# Substitutions in a minibinder directed at an archaeal sulfotransferase

The target was a sulfotransferase family protein from an archaeon: MIVMILGMSKSGTTLAARTLDAAGINFSPEKKRADYPSCPYENLEGCRICMEQIEIDRKKSLYYPTKIKDSTRIVSYIKMRSKQDRNWGFKFPYLTFVYHIWKKYLPEDHIAIALKRTLEGLLWHYSKKGKIILTENKKQTILNIQEKYNNLIDNYGIPVIQFEDFINKGPIVLEKIIGRKLPDVRDGKKH

The starting design was a helical minibinder of 93 residues: SEEEEEEELSEELILEIAEFIELILEKGAAIFEIEQFFKEFIEFLAENGRLDPETAEEFIEKVEDLMDKYGDDDEKFIKEIKKVYKEVLKSIK

Here is the predicted structure of the unmutated complex.
Amino acid sequence: MIVMILGMSKSGTTLAARTLDAAGINFSPEKKRADYPSCPYENLEGCRICMEQIEIDRKKSLYYPTKIKDSTRIVSYIKMRSKQDRNWGFKFPYLTFVYHIWKKYLPEDHIAIALKRTLEGLLWHYSKKGKIILTENKKQTILNIQEKYNNLIDNYGIPVIQFEDFINKGPIVLEKIIGRKLPDVRDGKKH
Amino acid sequence: SEEEEEEELSEELILEIAEFIELILEKGAAIFEIEQFFKEFIEFLAENGRLDPETAEEFIEKVEDLMDKYGDDDEKFIKEIKKVYKEVLKSIK
Repeated sequence: MIVMILGMSKSGTTLAARTLDAAGINFSPEKKRADYPSCPYENLEGCRICMEQIEIDRKKSLYYPTKIKDSTRIVSYIKMRSKQDRNWGFKFPYLTFVYHIWKKYLPEDHIAIALKRTLEGLLWHYSKKGKIILTENKKQTILNIQEKYNNLIDNYGIPVIQFEDFINKGPIVLEKIIGRKLPDVRDGKKH
Repeated sequence: SEEEEEEELSEELILEIAEFIELILEKGAAIFEIEQFFKEFIEFLAENGRLDPETAEEFIEKVEDLMDKYGDDDEKFIKEIKKVYKEVLKSIK
């Protein structure tokens, strides 16, 4: 089983990856990263491949794939991960912008899942849980980036999970998509 | 996991993360994502005994202060974050 997790940062992608990793779908081929909260479940080689495949116009908050002529690194990465583990996943927010490229080289039966969060939830996070006041420009930047993620996710036609549902209901929201019972690895903190 | 093997893997991982941070700075990722990755790197260094915990907290506060000051000026934020990044690298044990 190969699982791809898409979605904007702070929309529950780490919780999804942690849940699936605890169920034996390896997101962390180097086990030390699974125990490390700063970079959990984001395999750096896969992340580097994603970053090389995107262009970012920071002034316009635009994210788009490069004109990639060579997919050798994607193919080699998928082959290497599949040799290491029968059941594996990859999670990185910028995968959302290049998933249409990766999909071509993934097995037909791979699972892709997207996480979304409400704008209110994202603003609460980026205001340090309401402790700071966000400028209108920063709020608009967050909204613009969220809209880009959500438009791509909607165009992919893959299952979408709302972060708020995931936090409140637990792993049941994933179980129908994955086809197996999943552990509850929620930390109990307010989100 | 043996101590010698674990120390060697941590050093390789630190270098991989540092190279990734340099890549996201070069590619021009959104500054709030840069802030998050940078704080995560500083925390990783402290958790692995490669950065003094008090020094790590000071760097995290600097990064947060830069976001508060320059959150509407991406080019200024990136310029100042690169200075903090160099200080972090010099402070690694």

The binder's first helix lay along target Leu44, Cys47 and Met51, while its second reached target Lys10, Tyr94 and Tyr126. The loop between them sat beside target Arg58. All structures were computed rather than measured, and each change in binding reflects how a structure prediction model rated the variant's interface. Every variant was built on the running best and compared with it.

## 1. Positions 6 and 28

Changing glutamate 6 to proline and glycine 28 to serine left predicted binding about the same. Binder Glu6 had only grazed target Lys32, and proline made no lasting contact. Ser28, in the binder's loop, hydrogen-bonded to target Tyr63 and Tyr94 and, through its backbone, to Arg58. These bonds brought no net benefit, and the starting design remained the running best.

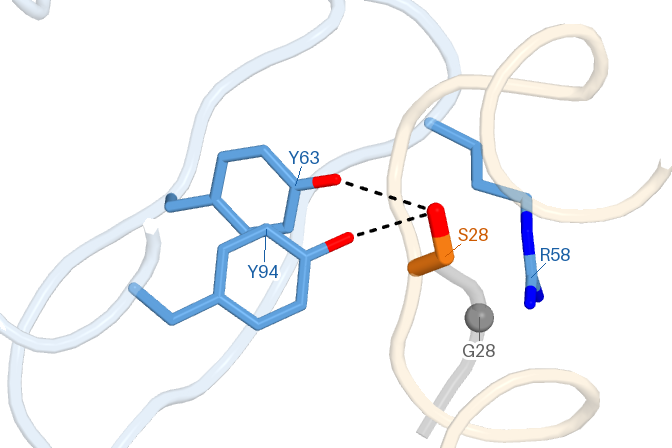
Glycine 28 to serine near target Arg58, Tyr63 and Tyr94, with the old side chain gray, the new one orange and target residues blue. Dashes in these pictures mark polar contacts in a single prediction; the description keeps to bonds found in a majority of the models.

## 2. Positions 6 and 23

Glutamate 6 to glutamine with leucine 23 to glycine was disfavored by the calculation. The complex could not be modelled with confidence. Leu23, in the binder's first helix, had rested against target Arg48 and Met51. Glycine removes that nonpolar surface and tends to destabilize helices, making it the likelier cause, though it was not tested alone.

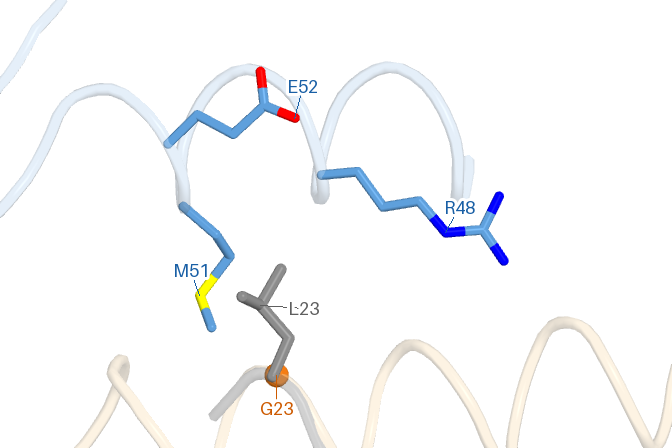
Leucine 23 to glycine beside target Arg48, Met51 and Glu52.

## 3. Positions 27 and 32

With lysine 27 to tyrosine and phenylalanine 32 to lysine, the modelled interface deteriorated sharply. No reliable binding arrangement emerged. Binder Lys27 had lain on target Met51 and hydrogen-bonded to the Ile54 backbone. Phe32, in the binder's second helix, had nestled among target Met8, Tyr126, Ile142 and Ile145. A charge would probably be costly in such nonpolar surroundings, but either substitution could have contributed.

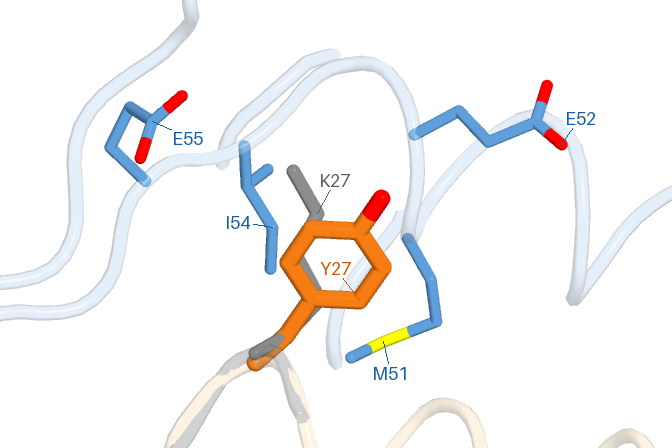
Lysine 27 to tyrosine, laid onto the earlier pose, near target Met51, Glu52, Ile54 and Glu55.

## 4. Positions 30 and 32

Alanine 30 to aspartate with phenylalanine 32 to tyrosine was predicted to be harmless, but was not kept. Binder residue 30 only skimmed the target in either form. Tyr32 still leaned on target Tyr126, although the packing against Met8 and the isoleucines was lost. Retaining an aromatic ring may have been sufficient.

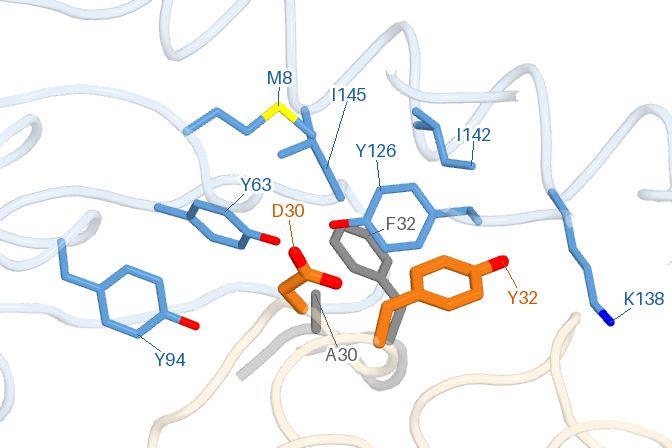
Alanine 30 to aspartate and phenylalanine 32 to tyrosine, with target Tyr63, Tyr94, Tyr126, Ile142 and Ile145.

## 5. Positions 40 and 72

The calculation was indifferent to glutamate 40 to glutamine with aspartate 72 to threonine. Binder residue 40 lost its contact with target Ser38, while binder Glu47 gained a hydrogen bond to that serine's backbone, perhaps compensating. Binder residue 72 traded a hydrogen bond to target Thr135 for packing against Asn137. The running best was unchanged.

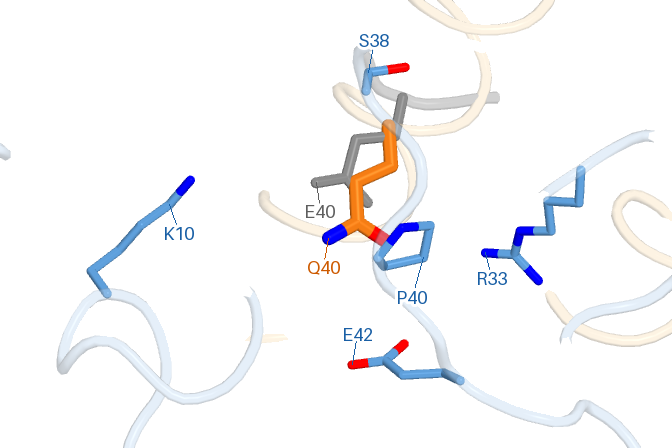
Glutamate 40 to glutamine near target Ser38, Pro40 and Glu42.

## 6. Positions 32 and 45

The variant carrying phenylalanine 32 to leucine and leucine 45 to lysine was predicted to bind more weakly. Its placement on the target was uncertain. Leucine may fill the space between target Tyr126 and Ile142 less well than a ring. Binder Leu45 had no stable target contact, but a lysine there could have disturbed the binder's own fold.

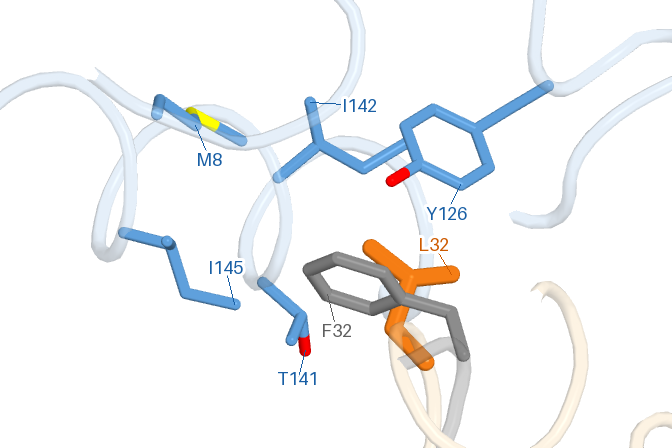
Phenylalanine 32 to leucine among target Met8, Tyr126, Ile142 and Ile145.

## 7. Positions 36 and 37

Glutamine 36 to aspartate with phenylalanine 37 to tyrosine was predicted to bind much more tightly. Both lie in the binder's second helix. Asp36 kept the contact with target Lys10, now offering an opposite charge, and added a hydrogen bond to Tyr126. Binder Phe37 had lain against target Phe92, whereas Tyr37 rested on Glu42 and hydrogen-bonded to it.

Each new side chain thus found a polar partner, a plausible source of the gain, although their shares could not be separated. This variant became the running best.

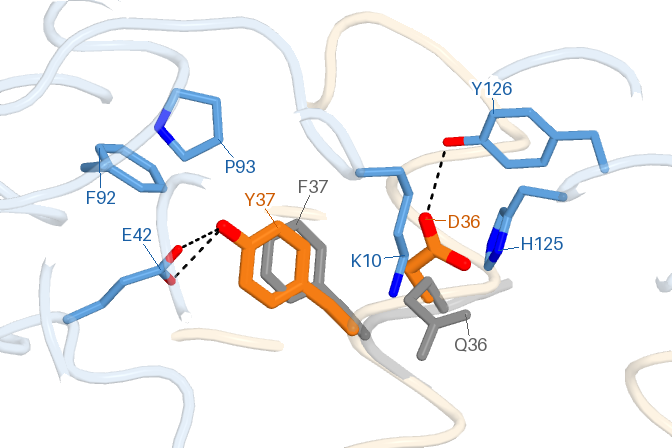
Glutamine 36 to aspartate and phenylalanine 37 to tyrosine, with target Lys10, Glu42, Phe92 and Tyr126.

## 8. Positions 17 and 30

The modelled interface improved with isoleucine 17 to valine and alanine 30 to serine. Binder Ile17 had packed against target Arg33, and Ala30 against target Tyr63, but both replacements made only glancing contact. The benefit may have been indirect: binder Ala29 left target Tyr94, settled against Ser61 and Leu62, and formed a backbone hydrogen bond to Tyr63. Both substitutions entered the running best.

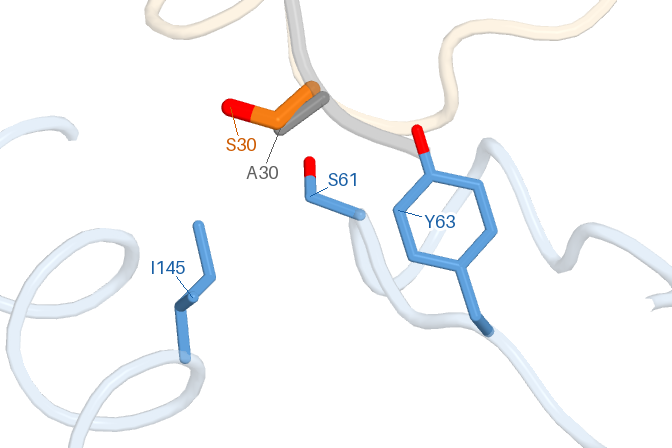
Alanine 30 to serine near target Ser61, Tyr63 and Ile145.

## 9. Positions 28 and 44

Glycine 28 to serine with phenylalanine 44 to tryptophan was strongly disfavored by the calculation. Binder Ser28 again bonded to target Tyr63 and Tyr94, and Trp44 met target Tyr36 as phenylalanine had. Elsewhere, binder Glu35 lost a salt bridge to target Lys128, and binder Asp36 a hydrogen bond to His125. The larger ring may have shifted the second helix, although serine's earlier tolerance, in a different background, did not clear it here.

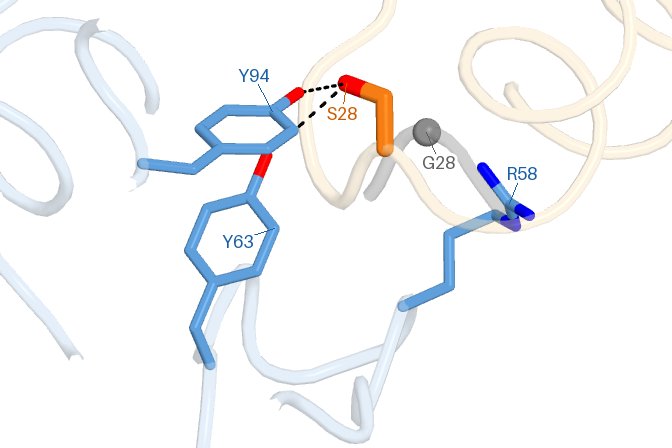
Glycine 28 to serine beside target Arg58, Tyr63 and Tyr94.

## 10. Positions 2 and 20

Predicted binding hardly moved with glutamate 2 to asparagine and phenylalanine 20 to leucine, and neither was retained. Binder residue 2 stayed clear of the target. Leu20 no longer reached target Phe92 but still covered Leu44 and Cys47, suggesting that this patch needed nonpolar surface more than a ring.

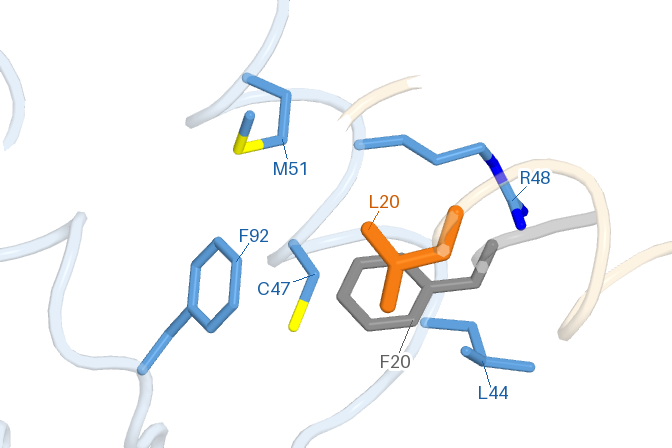
Phenylalanine 20 to leucine near target Leu44, Cys47 and Phe92.

## 11. Positions 19 and 24

Glutamate 19 to aspartate with isoleucine 24 to tryptophan was predicted to bind far worse. Binder residue 19 merely brushed target Arg48 in both forms. Ile24 had packed against target Tyr94, and tryptophan extended to Phe92 as well. Binder Ala29, however, lost its hold on target Ser61, Leu62 and Tyr63, so the added bulk may have displaced the loop.

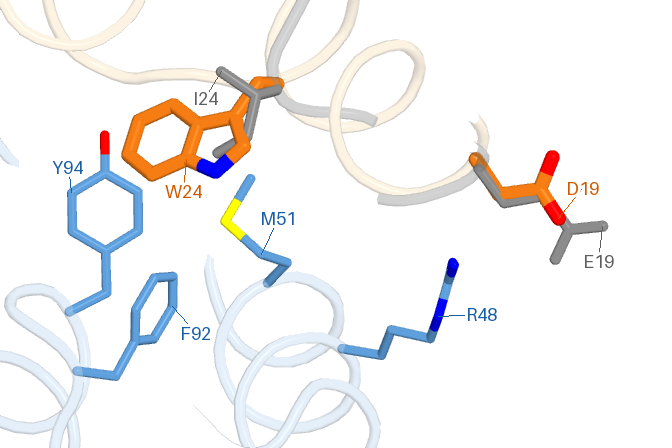
Glutamate 19 to aspartate and isoleucine 24 to tryptophan, with target Arg48, Met51, Phe92 and Tyr94.

## 12. Positions 24 and 34

Isoleucine 24 to glutamate with isoleucine 34 to methionine was predicted to be very harmful. Binder Glu24 gained a hydrogen bond to target Tyr94, while residue 34 remained marginal to Arg58. Farther away, binder Asn48 lost contact with target Tyr36. These changes did not readily explain so large a decline, though partly burying a carboxylate can cost more than a hydrogen bond repays.

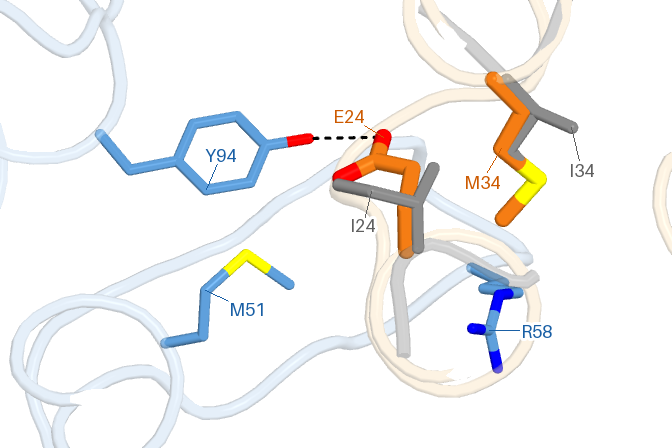
Isoleucine 24 to glutamate and isoleucine 34 to methionine near target Met51, Arg58 and Tyr94.

## 13. Positions 32 and 33

The modelled interface deteriorated greatly with phenylalanine 32 to leucine and glutamate 33 to phenylalanine. Binder Leu32 kept the ring's partners and added target Ile145. Binder Glu33 had hydrogen-bonded to target Tyr63, Tyr94 and Tyr149, whereas phenylalanine could only pack against Phe92, Pro93 and Tyr94. Losing that network was probably costly, but Leu32 had also appeared in a disfavored variant and may have shared responsibility.

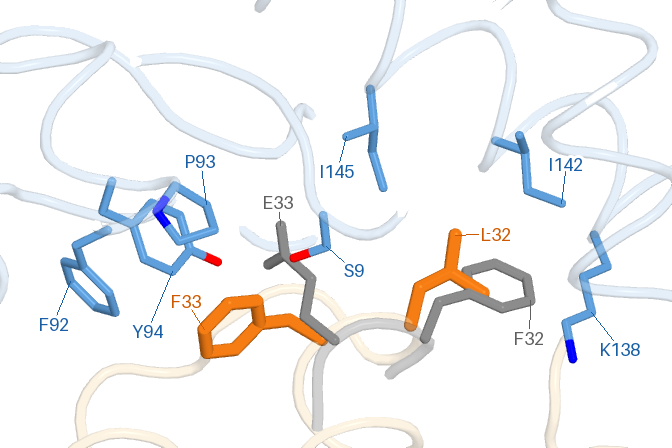
Phenylalanine 32 to leucine and glutamate 33 to phenylalanine, with target Phe92, Pro93, Tyr94, Ile142 and Ile145.

## 14. Positions 16 and 33

With glutamate 16 to lysine and glutamate 33 to lysine, the design was predicted to bind much more weakly. Binder residue 16 kept its backbone hydrogen bond to target Arg48, though it now carried a like charge. Lys33, unable to accept hydrogen bonds from the target's tyrosines, turned to target Ser9. Both replacements of binder Glu33 had thus accompanied large losses, implicating its network without isolating it.

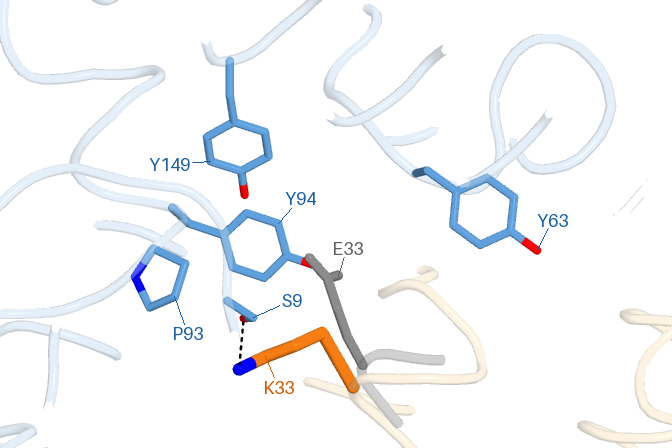
Glutamate 33 to lysine near target Ser9, Tyr63, Tyr94 and Tyr149.

## 15. Positions 9 and 19

Leucine 9 to isoleucine with glutamate 19 to aspartate was neutral in the calculation and was not adopted. Binder residue 9 moved from target Lys31 to Lys32, and Asp19 made no persistent contact. This tolerance of aspartate pointed to Trp24 as the main liability in variant 11.

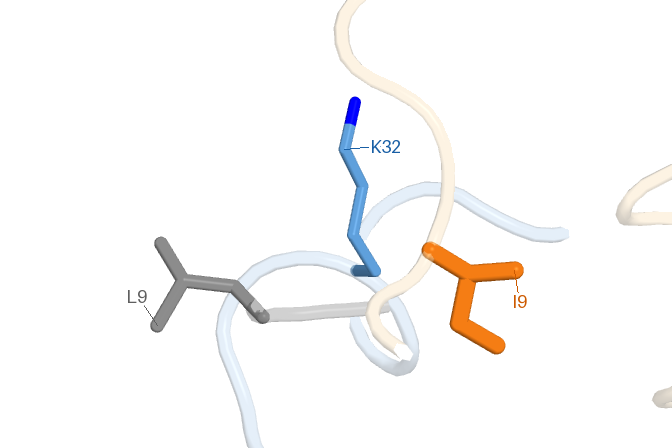
Leucine 9 to isoleucine beside target Lys32, with the old binder laid onto the new pose.

## 16. Positions 29 and 37

Alanine 29 to tryptophan with tyrosine 37 to lysine was predicted to bind worse. Binder Ala29 had fitted against target Ile56, Ser61, Leu62 and Tyr63. Tryptophan, presumably too large for that niche, lay on Phe92 and Tyr94 instead, and binder Glu33 lost its bond to Tyr63. Binder Lys37 formed a salt bridge with target Glu42 but gave up the ring's packing, so either substitution may have mattered.

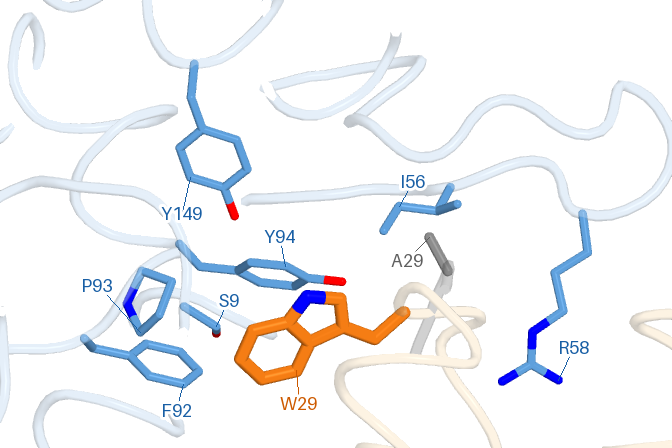
Alanine 29 to tryptophan near target Ile56, Arg58, Phe92 and Tyr94.

## The resulting design

The best design was variant 8, carrying Val17, Ser30, Asp36 and Tyr37. It was predicted to bind far better than the start, with a confidently modelled interface: SEEEEEEELSEELILEVAEFIELILEKGASIFEIEDYFKEFIEFLAENGRLDPETAEEFIEKVEDLMDKYGDDDEKFIKEIKKVYKEVLKSIK

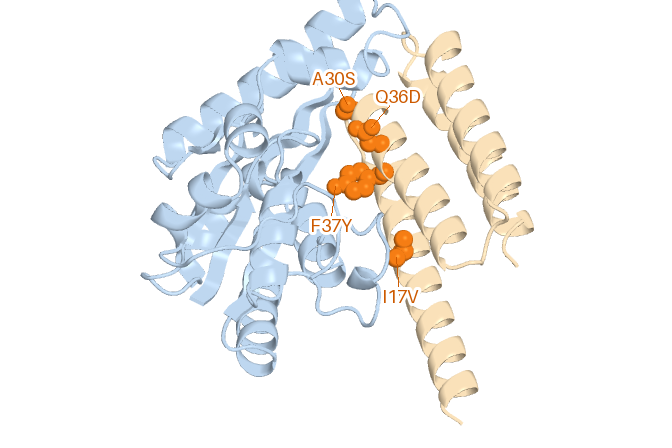
The final complex, with the target pale blue, the binder pale orange and the substituted side chains as orange spheres.

## What the target asks of a binder

The predictions favored precisely placed polar groups on the binder's second helix: Asp36 for target Lys10, His125 and Tyr126, Tyr37 for target Glu42, and Glu33 for target Tyr63, Tyr94 and Tyr149. Beside them, an aromatic ring at binder position 32 suited the surface around target Tyr126 and Ile142.

On the first helix, they favored moderately sized nonpolar side chains at binder positions 20, 23 and 24, facing target Leu44, Met51 and Tyr94 respectively. In the loop, a small residue at position 29 fitted against target Ser61 to Tyr63.

Substitutions to avoid, all judged in pairs, included tryptophan at binder positions 24, 29 or 44, a charge at 24 or 32, leucine at 32, glycine at 23, and loss of the carboxylate at 33. Added contacts did not by themselves improve predicted binding, and often came at the expense of existing ones.